# Side-chain substitutions in a minibinder against a Thermocladium Roadblock/LAMTOR2 protein

A helical phenylalanine near the N terminus is the most distinctive residue of the binding site on the target, a Roadblock/LAMTOR2 domain-containing protein from Thermocladium. The starting design, a 69-residue minibinder, surrounds this ring with side chains from a four-stranded sheet. All structures and binding effects described here are predicted by computation, and none is measured.

Target sequence: MQGSFSGSIKNYIDELMNNVSDIELVGLATSNGFPIAIQGRGSMDNINSKMVSAFIASIISDVNKNLKAANMGGDVESLTILTSNSQILLRRKGDLIIIIKAAVDADTNLLLYLINQDPF

Starting binder sequence: MYKYRRLPKALQRDPEELLKLEPDDILISPEGNTFFFYPVIDDDGDKWVVILVRDPDTGEYTVLLVKKD

Predicted structure:
Amino acid sequence: MQGSFSGSIKNYIDELMNNVSDIELVGLATSNGFPIAIQGRGSMDNINSKMVSAFIASIISDVNKNLKAANMGGDVESLTILTSNSQILLRRKGDLIIIIKAAVDADTNLLLYLINQDPF
Amino acid sequence: MYKYRRLPKALQRDPEELLKLEPDDILISPEGNTFFFYPVIDDDGDKWVVILVRDPDTGEYTVLLVKKD
Repeated sequence: MQGSFSGSIKNYIDELMNNVSDIELVGLATSNGFPIAIQGRGSMDNINSKMVSAFIASIISDVNKNLKAANMGGDVESLTILTSNSQILLRRKGDLIIIIKAAVDADTNLLLYLINQDPF
Repeated sequence: MYKYRRLPKALQRDPEELLKLEPDDILISPEGNTFFFYPVIDDDGDKWVVILVRDPDTGEYTVLLVKKD
């Protein structure tokens, strides 16, 4: 597994899911909505990866469009969404999107640190 | 560590040229998409991971770029 992209991605996801109990879902997707690898547990165990990837890519695209229309800046690199029961963090690095979904009371600073670690 | 090969920027978005190269790794998602990974260095010395994606339904290729530090 050393030096392979498949192994690096699996280890990245496994380490997050195994070592941070508040994390409910970790995933990698492309900016155009293709799921690369998405793993969930609990309520996220049977999530539709294709649907999640498409929605996340669409959200980033829509935010970029609206920021441009409002003259408020360039391309989104990070987005944190707080719902009534969860935290959803998105990070874009070029055409790669990383997603972490966690409990609402999870340590946001820890999650931000973790999502900024490259999966490969 | 990945072994980066030299690939000019003009070729990094060309699926036909990428397919001539042996990818460093291939990943097939549960959805059936095939991801080919190519660690490369461009003309300016910048490192990238070029990802070629094949859609199993259409057979179409999409090129994705992830810059490395």

That phenylalanine is target F5, contacted by binder Y2, D24, D25, F37, P39 and V49. Binder N33, F35, V53 and D55 meet a second ring, target F34, while the binder's fourth strand runs past target D95. Each mutant is made from and compared with the reference, the best design up to that point.

## D to M at position 25

In the mutant with D to M at position 25, predicted recognition of the target is far poorer. Binder D25, on the first strand, hydrogen-bonds to the backbone of target F5 and S6 and to the S6 side chain, an arrangement typical of a carboxylate capping a helix. Methionine cannot reproduce these bonds, which probably explains why no reliable binding mode emerges.

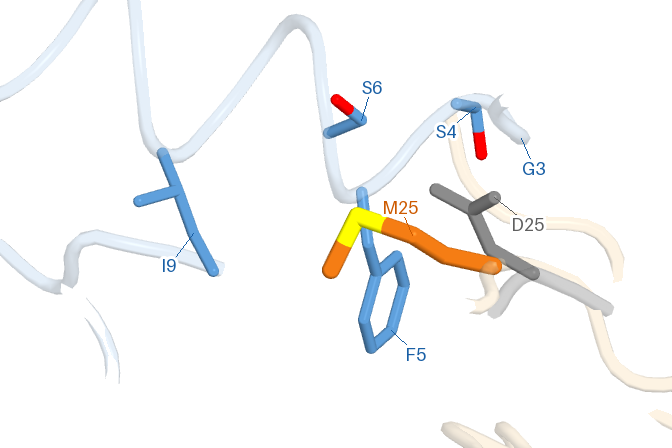
D to M at position 25 beside target F5 and S6, with the old side chain gray, the new one orange and target residues blue. Here and below, any dashes link polar atoms that lie close in one sampled model; some don't hold up in repeat predictions, and the text doesn't count them.

## E to T at position 31, F to W at 37, L to Y at 65

Changing E to T at position 31, F to W at 37 and L to Y at 65 gives a much weaker predicted binder than the reference. Originally, binder E31 rests against target P35 and K50, binder F37 meets target F5, I9 and F120, and the binder L65 backbone bonds to target D95. The mutant has no dependable placement, so the cause cannot be localized.

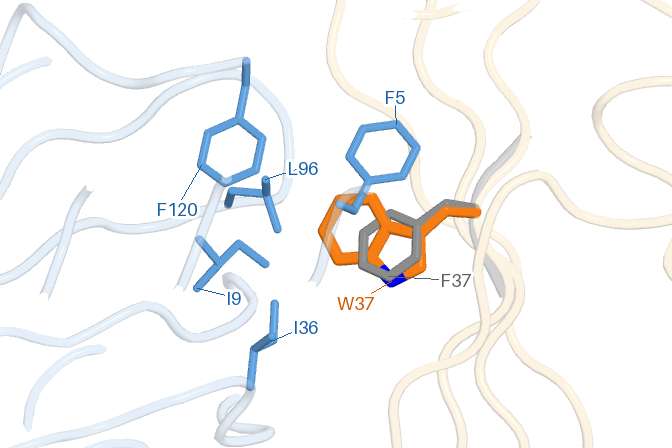
F to W at position 37 near target F5, I9 and F120.

## L to F at position 27, V to L at 49

Together, L to F at position 27 and V to L at 49 are expected to make the binder stick much less tightly. Position 27 still contacts target S6 and I36, and position 49 target F5 and F120. However, binder F37 loses target F120 and binder V66 loses target L96, suggesting that the added bulk disturbs neighboring packing.

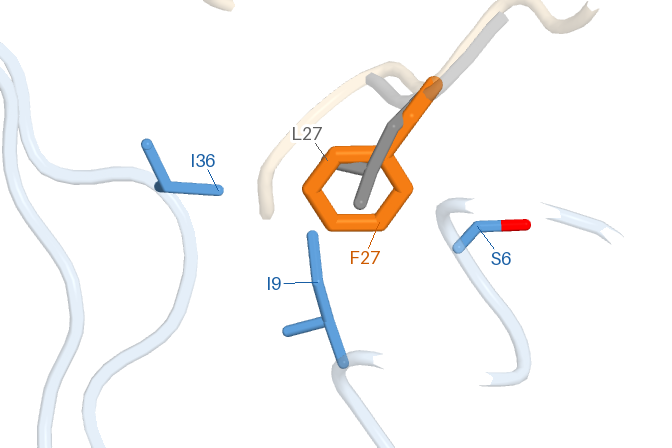
L to F at position 27 near target S6, I9 and I36.

## V to I at position 49, D to L at 55, K to L at 67

With V to I at position 49, D to L at 55 and K to L at 67, computed recognition is far poorer. All three strand positions keep their partners: target F5 and F120, F34, and marginally K93, respectively. Binder R13 gains a salt bridge to target D95, but binder N33 and F35 lose target F34, and binder Y2 loses target F120. Reduced aromatic packing may account for the decline.

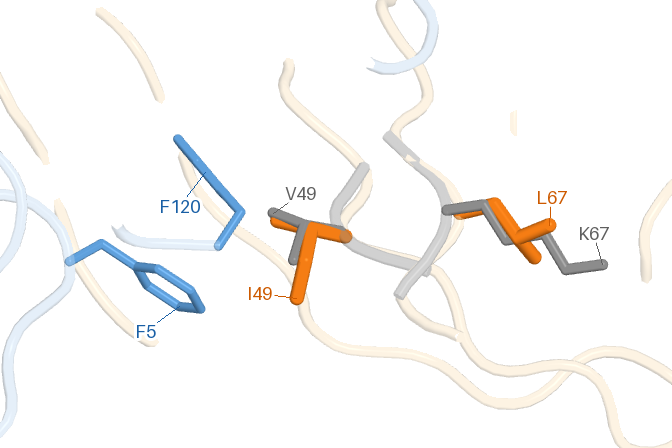
V to I at position 49 and K to L at 67, shown with target F5 and F120.

## Y to E at position 2, E to I at 31

The mutant with Y to E at position 2 and E to I at 31 is modelled as a much weaker binder, without a credible docked arrangement. Binder Y2 had covered target F5 and F120 and hydrogen-bonded to target S8, while binder E31 lay beside target K50. Either loop substitution could be responsible.

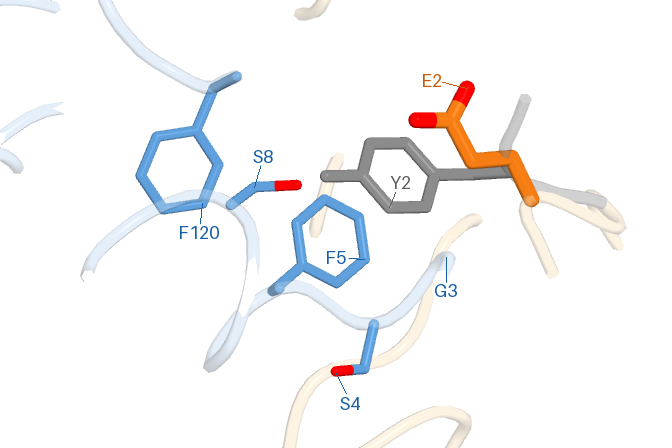
Y to E at position 2 near target F5, S8 and F120.

## S to D at position 29, L to Y at 64

Combining S to D at position 29 with L to Y at 64 loosens the predicted grip. Position 29 gives up its faint contact with target P35 and I36, while binder Y64 adds target N32 to the leucine's partners, T30 and D95. Salt bridges form from binder R13 and E31 to target D95 and K50, but packing on target P35, K93 and F120 diminishes, which may outweigh them.

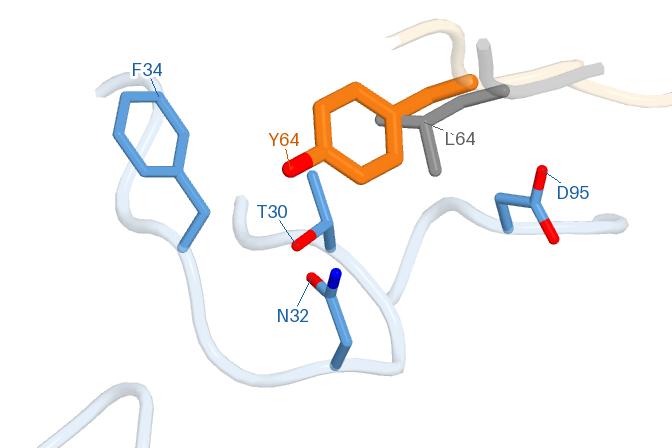
L to Y at position 64 near target T30, N32 and D95.

## E to L at position 31, F to L at 35, F to L at 37

With E to L at position 31 and F to L at both 35 and 37, predicted recognition falls sharply. Binder L31 exchanges target K50 for S49. Binder L35 loses target F34 and only grazes I36, and binder L37 keeps target F5 but not I9 or F120. The leucines probably underfill the space the rings occupied, although no substitution is isolated.

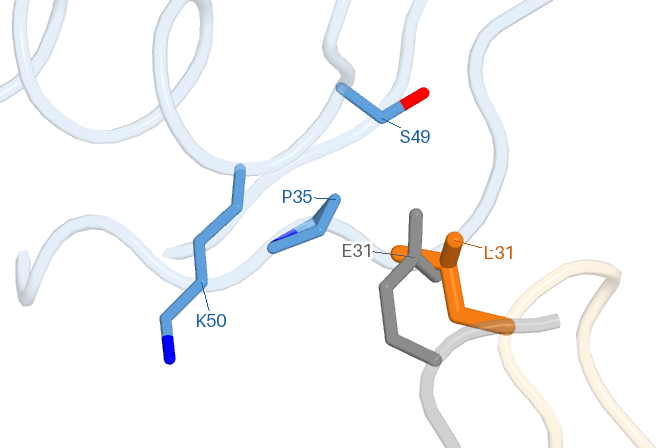
E to L at position 31 near target P35, S49 and K50.

## K to R at position 20, E to D at 31

Changing K to R at position 20 and E to D at 31 yields a far weaker computed binder. Position 20, in the binder's helix, makes no stable target contact either way. The shorter D31 keeps target P35 but loses K50, and the binder shifts, breaking the bond from its D25 to the target F5 backbone. The reach of glutamate may help hold the orientation.

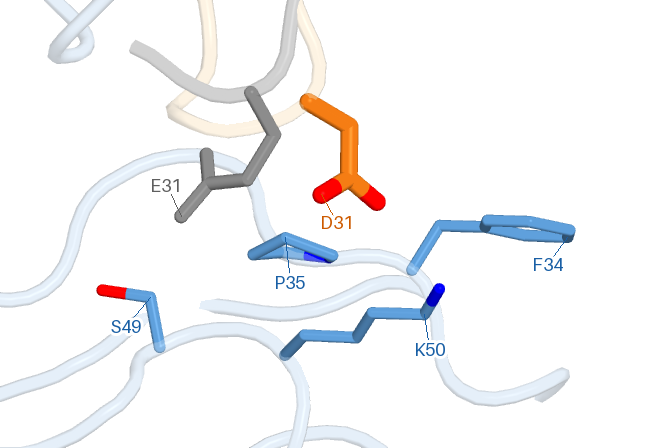
E to D at position 31 near target P35, S49 and K50.

## Y to R at position 2, L to F at 64, L to I at 65

Together, Y to R at position 2, L to F at 64 and L to I at 65 are predicted to make the binder stick more tightly, and this mutant becomes the reference. Binder R2 retains only target F5, and binder I65 preserves the backbone bonds to target D95. Binder F64 extends beyond target T30 and D95 to N32 and F34. Binder R13 also pairs with target D95, and the binder K67 backbone bonds to target K93. The broader ring is a plausible contributor, but this mutant cannot separate the three effects.

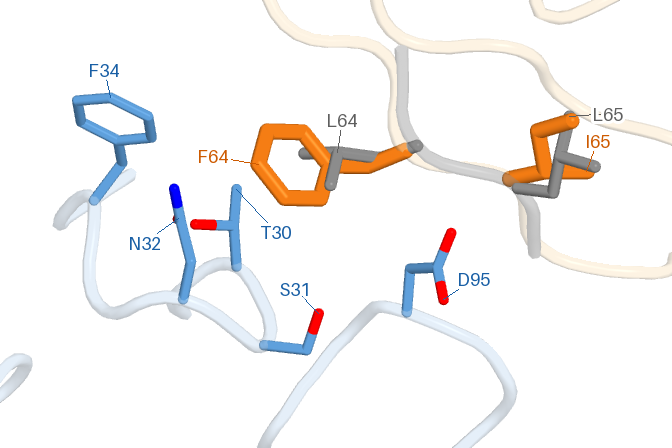
L to F at position 64 and L to I at 65 near target T30, N32, F34 and D95.

## F to W at position 37, V to I at 53

With F to W at position 37 and V to I at 53, modelled recognition is far poorer. Binder W37 adds target I36 and F120 to F5 and I9, and binder I53 stays on target F34, while the binder K67 bond to target K93 disappears. These contacts do not readily explain the result; crowding by the larger side chains is one possibility.

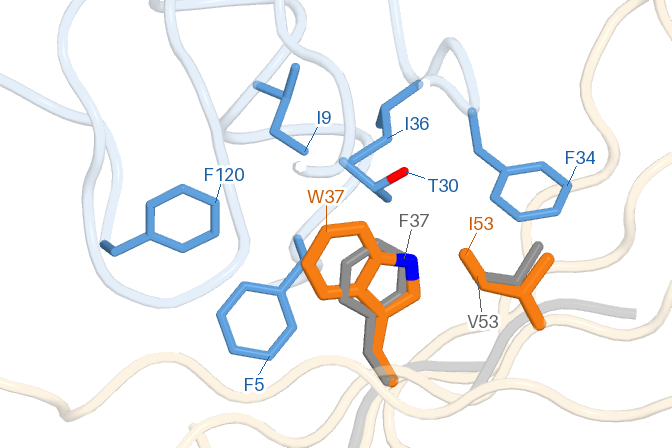
F to W at position 37 and V to I at 53 near target F5, I9, F34, I36 and F120.

## V to I at position 49

Set against the reference, the mutant with V to I at position 49 alone is a roughly equivalent predicted binder and is not carried forward. Isoleucine meets target F5 and F120 as valine does, though binder K68 stops packing against F120. The extra carbon appears tolerated, so the earlier loss with this substitution more likely involves positions 55 or 67.

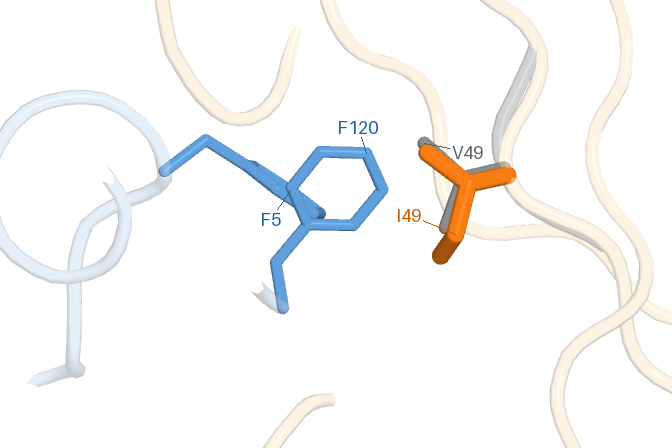
V to I at position 49 beside target F5 and F120.

## D to Q at position 24, F to L at 35

Pairing D to Q at position 24 with F to L at 35 is expected to loosen binding greatly. Binder Q24 remains against target F5, and binder R2 gains a hydrogen bond to target S8. Binder L35 keeps target I36 but again loses F34. Both mutants with this leucine fare badly, suggesting that the ring matters, though neither tests it alone.

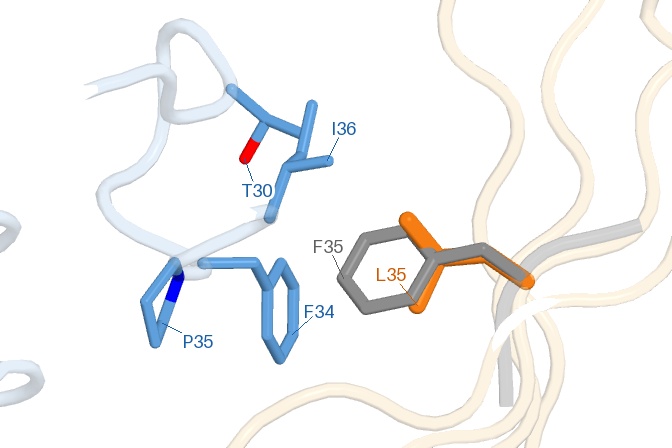
F to L at position 35 near target F34, P35 and I36.

## F to Y at position 64

In the mutant with F to Y at position 64, predicted recognition is poorer. Tyrosine keeps the contacts with target T30, N32, F34 and D95 and adds a hydrogen bond to N32. That bond may not repay the cost of stripping water from the hydroxyl.

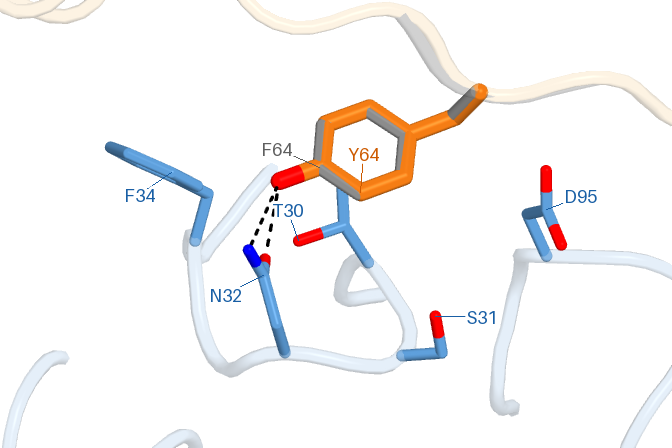
F to Y at position 64 near target T30, N32, F34 and D95.

## K to D at position 68

Changing K to D at position 68 gives a stronger computed binder, which becomes the reference. The lysine, in the binder's tail, packed against target F120 and bonded to its backbone, whereas aspartate makes no lasting target contact. Binder F37 and V66 now reach target F120, and V66 also meets target G94, although the binder K67 bond to target K93 is lost. Removing the lysine may let F120 settle against nonpolar partners.

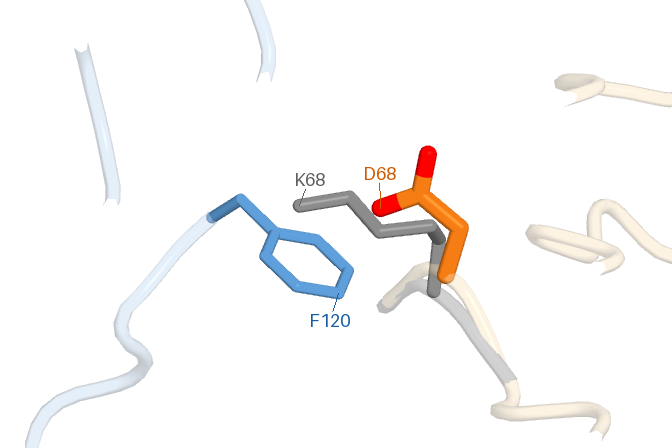
K to D at position 68, shown with target F120.

## T to I at position 34, F to R at 64, I to L at 65

Together, T to I at position 34, F to R at 64 and I to L at 65 are predicted to make the binder stick far less tightly, with no trustworthy placement. Binder T34 had no consistent target contact, and leucine at 65 already supported the backbone bonds in the starting design. The likeliest cause is therefore the charged arginine replacing the ring against target T30 and F34.

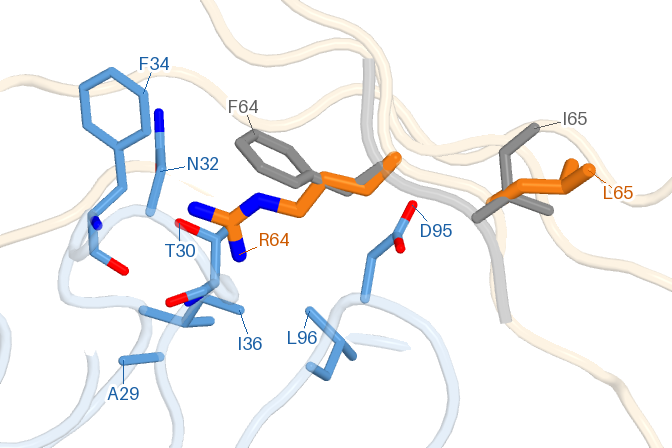
F to R at position 64 and I to L at 65, laid onto the earlier design's pose near target T30, N32, F34 and D95.

## F to L at position 64

With F to L at position 64 alone, modelled recognition is far poorer. Leucine keeps target T30 and D95 but loses N32 and F34. The salt bridge from binder R13 to target D95 also disappears, as does binder I51 packing on target L96. This reversion supports phenylalanine as a source of the earlier gain, probably because it spans more of the patch.

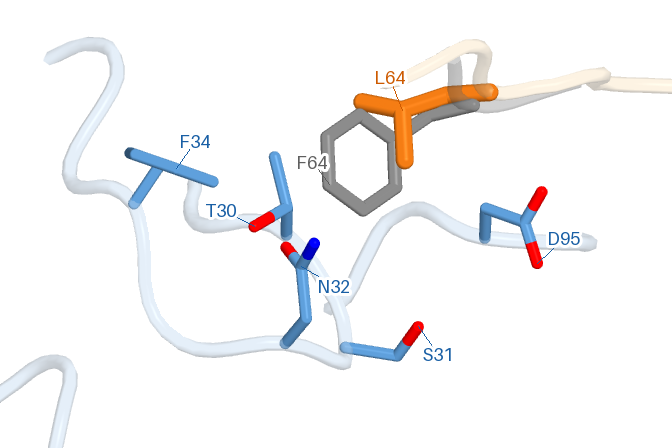
F to L at position 64 near target T30, N32, F34 and D95.

## P to A at position 39, V to A at 53

The mutant with P to A at position 39 and V to A at 53 is a stronger predicted binder and becomes the reference. Binder A39 still contacts target F5, and binder A53 target F34. Binder F35 gains target P35, while binder N33 loses target F34 and binder F37 loses target F120. Smaller side chains may let the sheet seat more comfortably, but their separate contributions are unresolved.

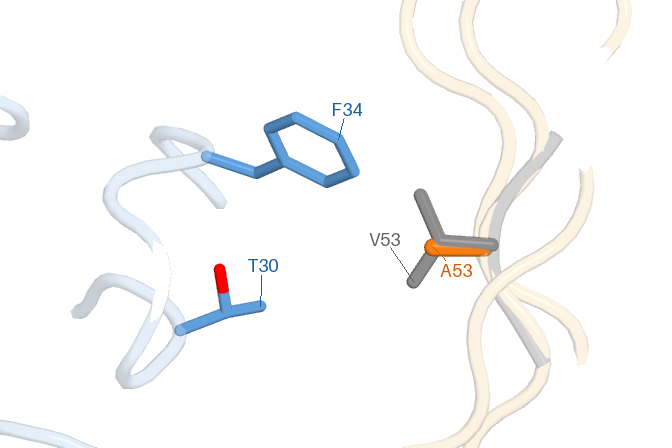
V to A at position 53 near target T30 and F34.

## The resulting design and what the target favors

The best design carries Y to R at position 2, P to A at 39, V to A at 53, L to F at 64, L to I at 65 and K to D at 68. It is predicted to bind far better than the starting design, with a confidently modelled interface.

Final binder sequence: MRKYRRLPKALQRDPEELLKLEPDDILISPEGNTFFFYAVIDDDGDKWVVILARDPDTGEYTVFIVKDD

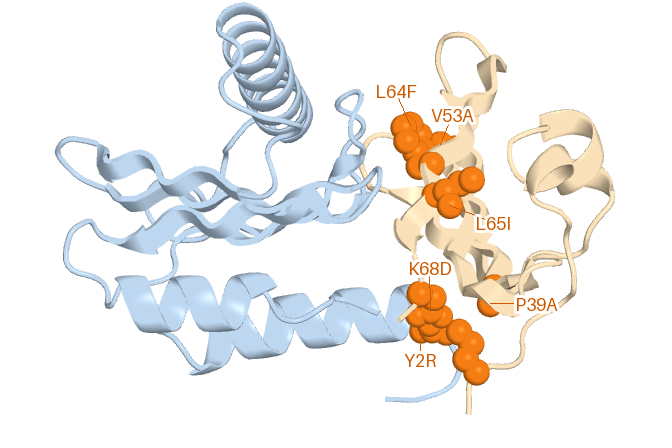
The whole final complex, with the target pale blue, the binder pale orange and side chains that differ from the start as orange spheres.

Single substitutions give the clearest guidance. The predictions favor aspartate over methionine at binder position 25, where it bonds to target F5 and S6. At position 64, they favor phenylalanine over leucine or tyrosine against target T30, N32 and F34. Position 49 accepts valine or isoleucine against target F5 and F120, and position 68 does better with aspartate than lysine.

Combined substitutions suggest, less firmly, keeping phenylalanine at binder position 35 against target F34 and at 37 against target F5 and I9. They also point to leucine at 27, glutamate at 31 beside target K50, and small residues at 39 and 53. Position 65 holds target D95 through its backbone with either leucine or isoleucine.

The predictions disfavor removing the helix-capping carboxylate, shrinking the central rings, adding a hydroxyl at position 64 and, more tentatively, adding bulk at 27, 37 or 53. An extra hydrogen bond or salt bridge does not by itself signal tighter predicted binding.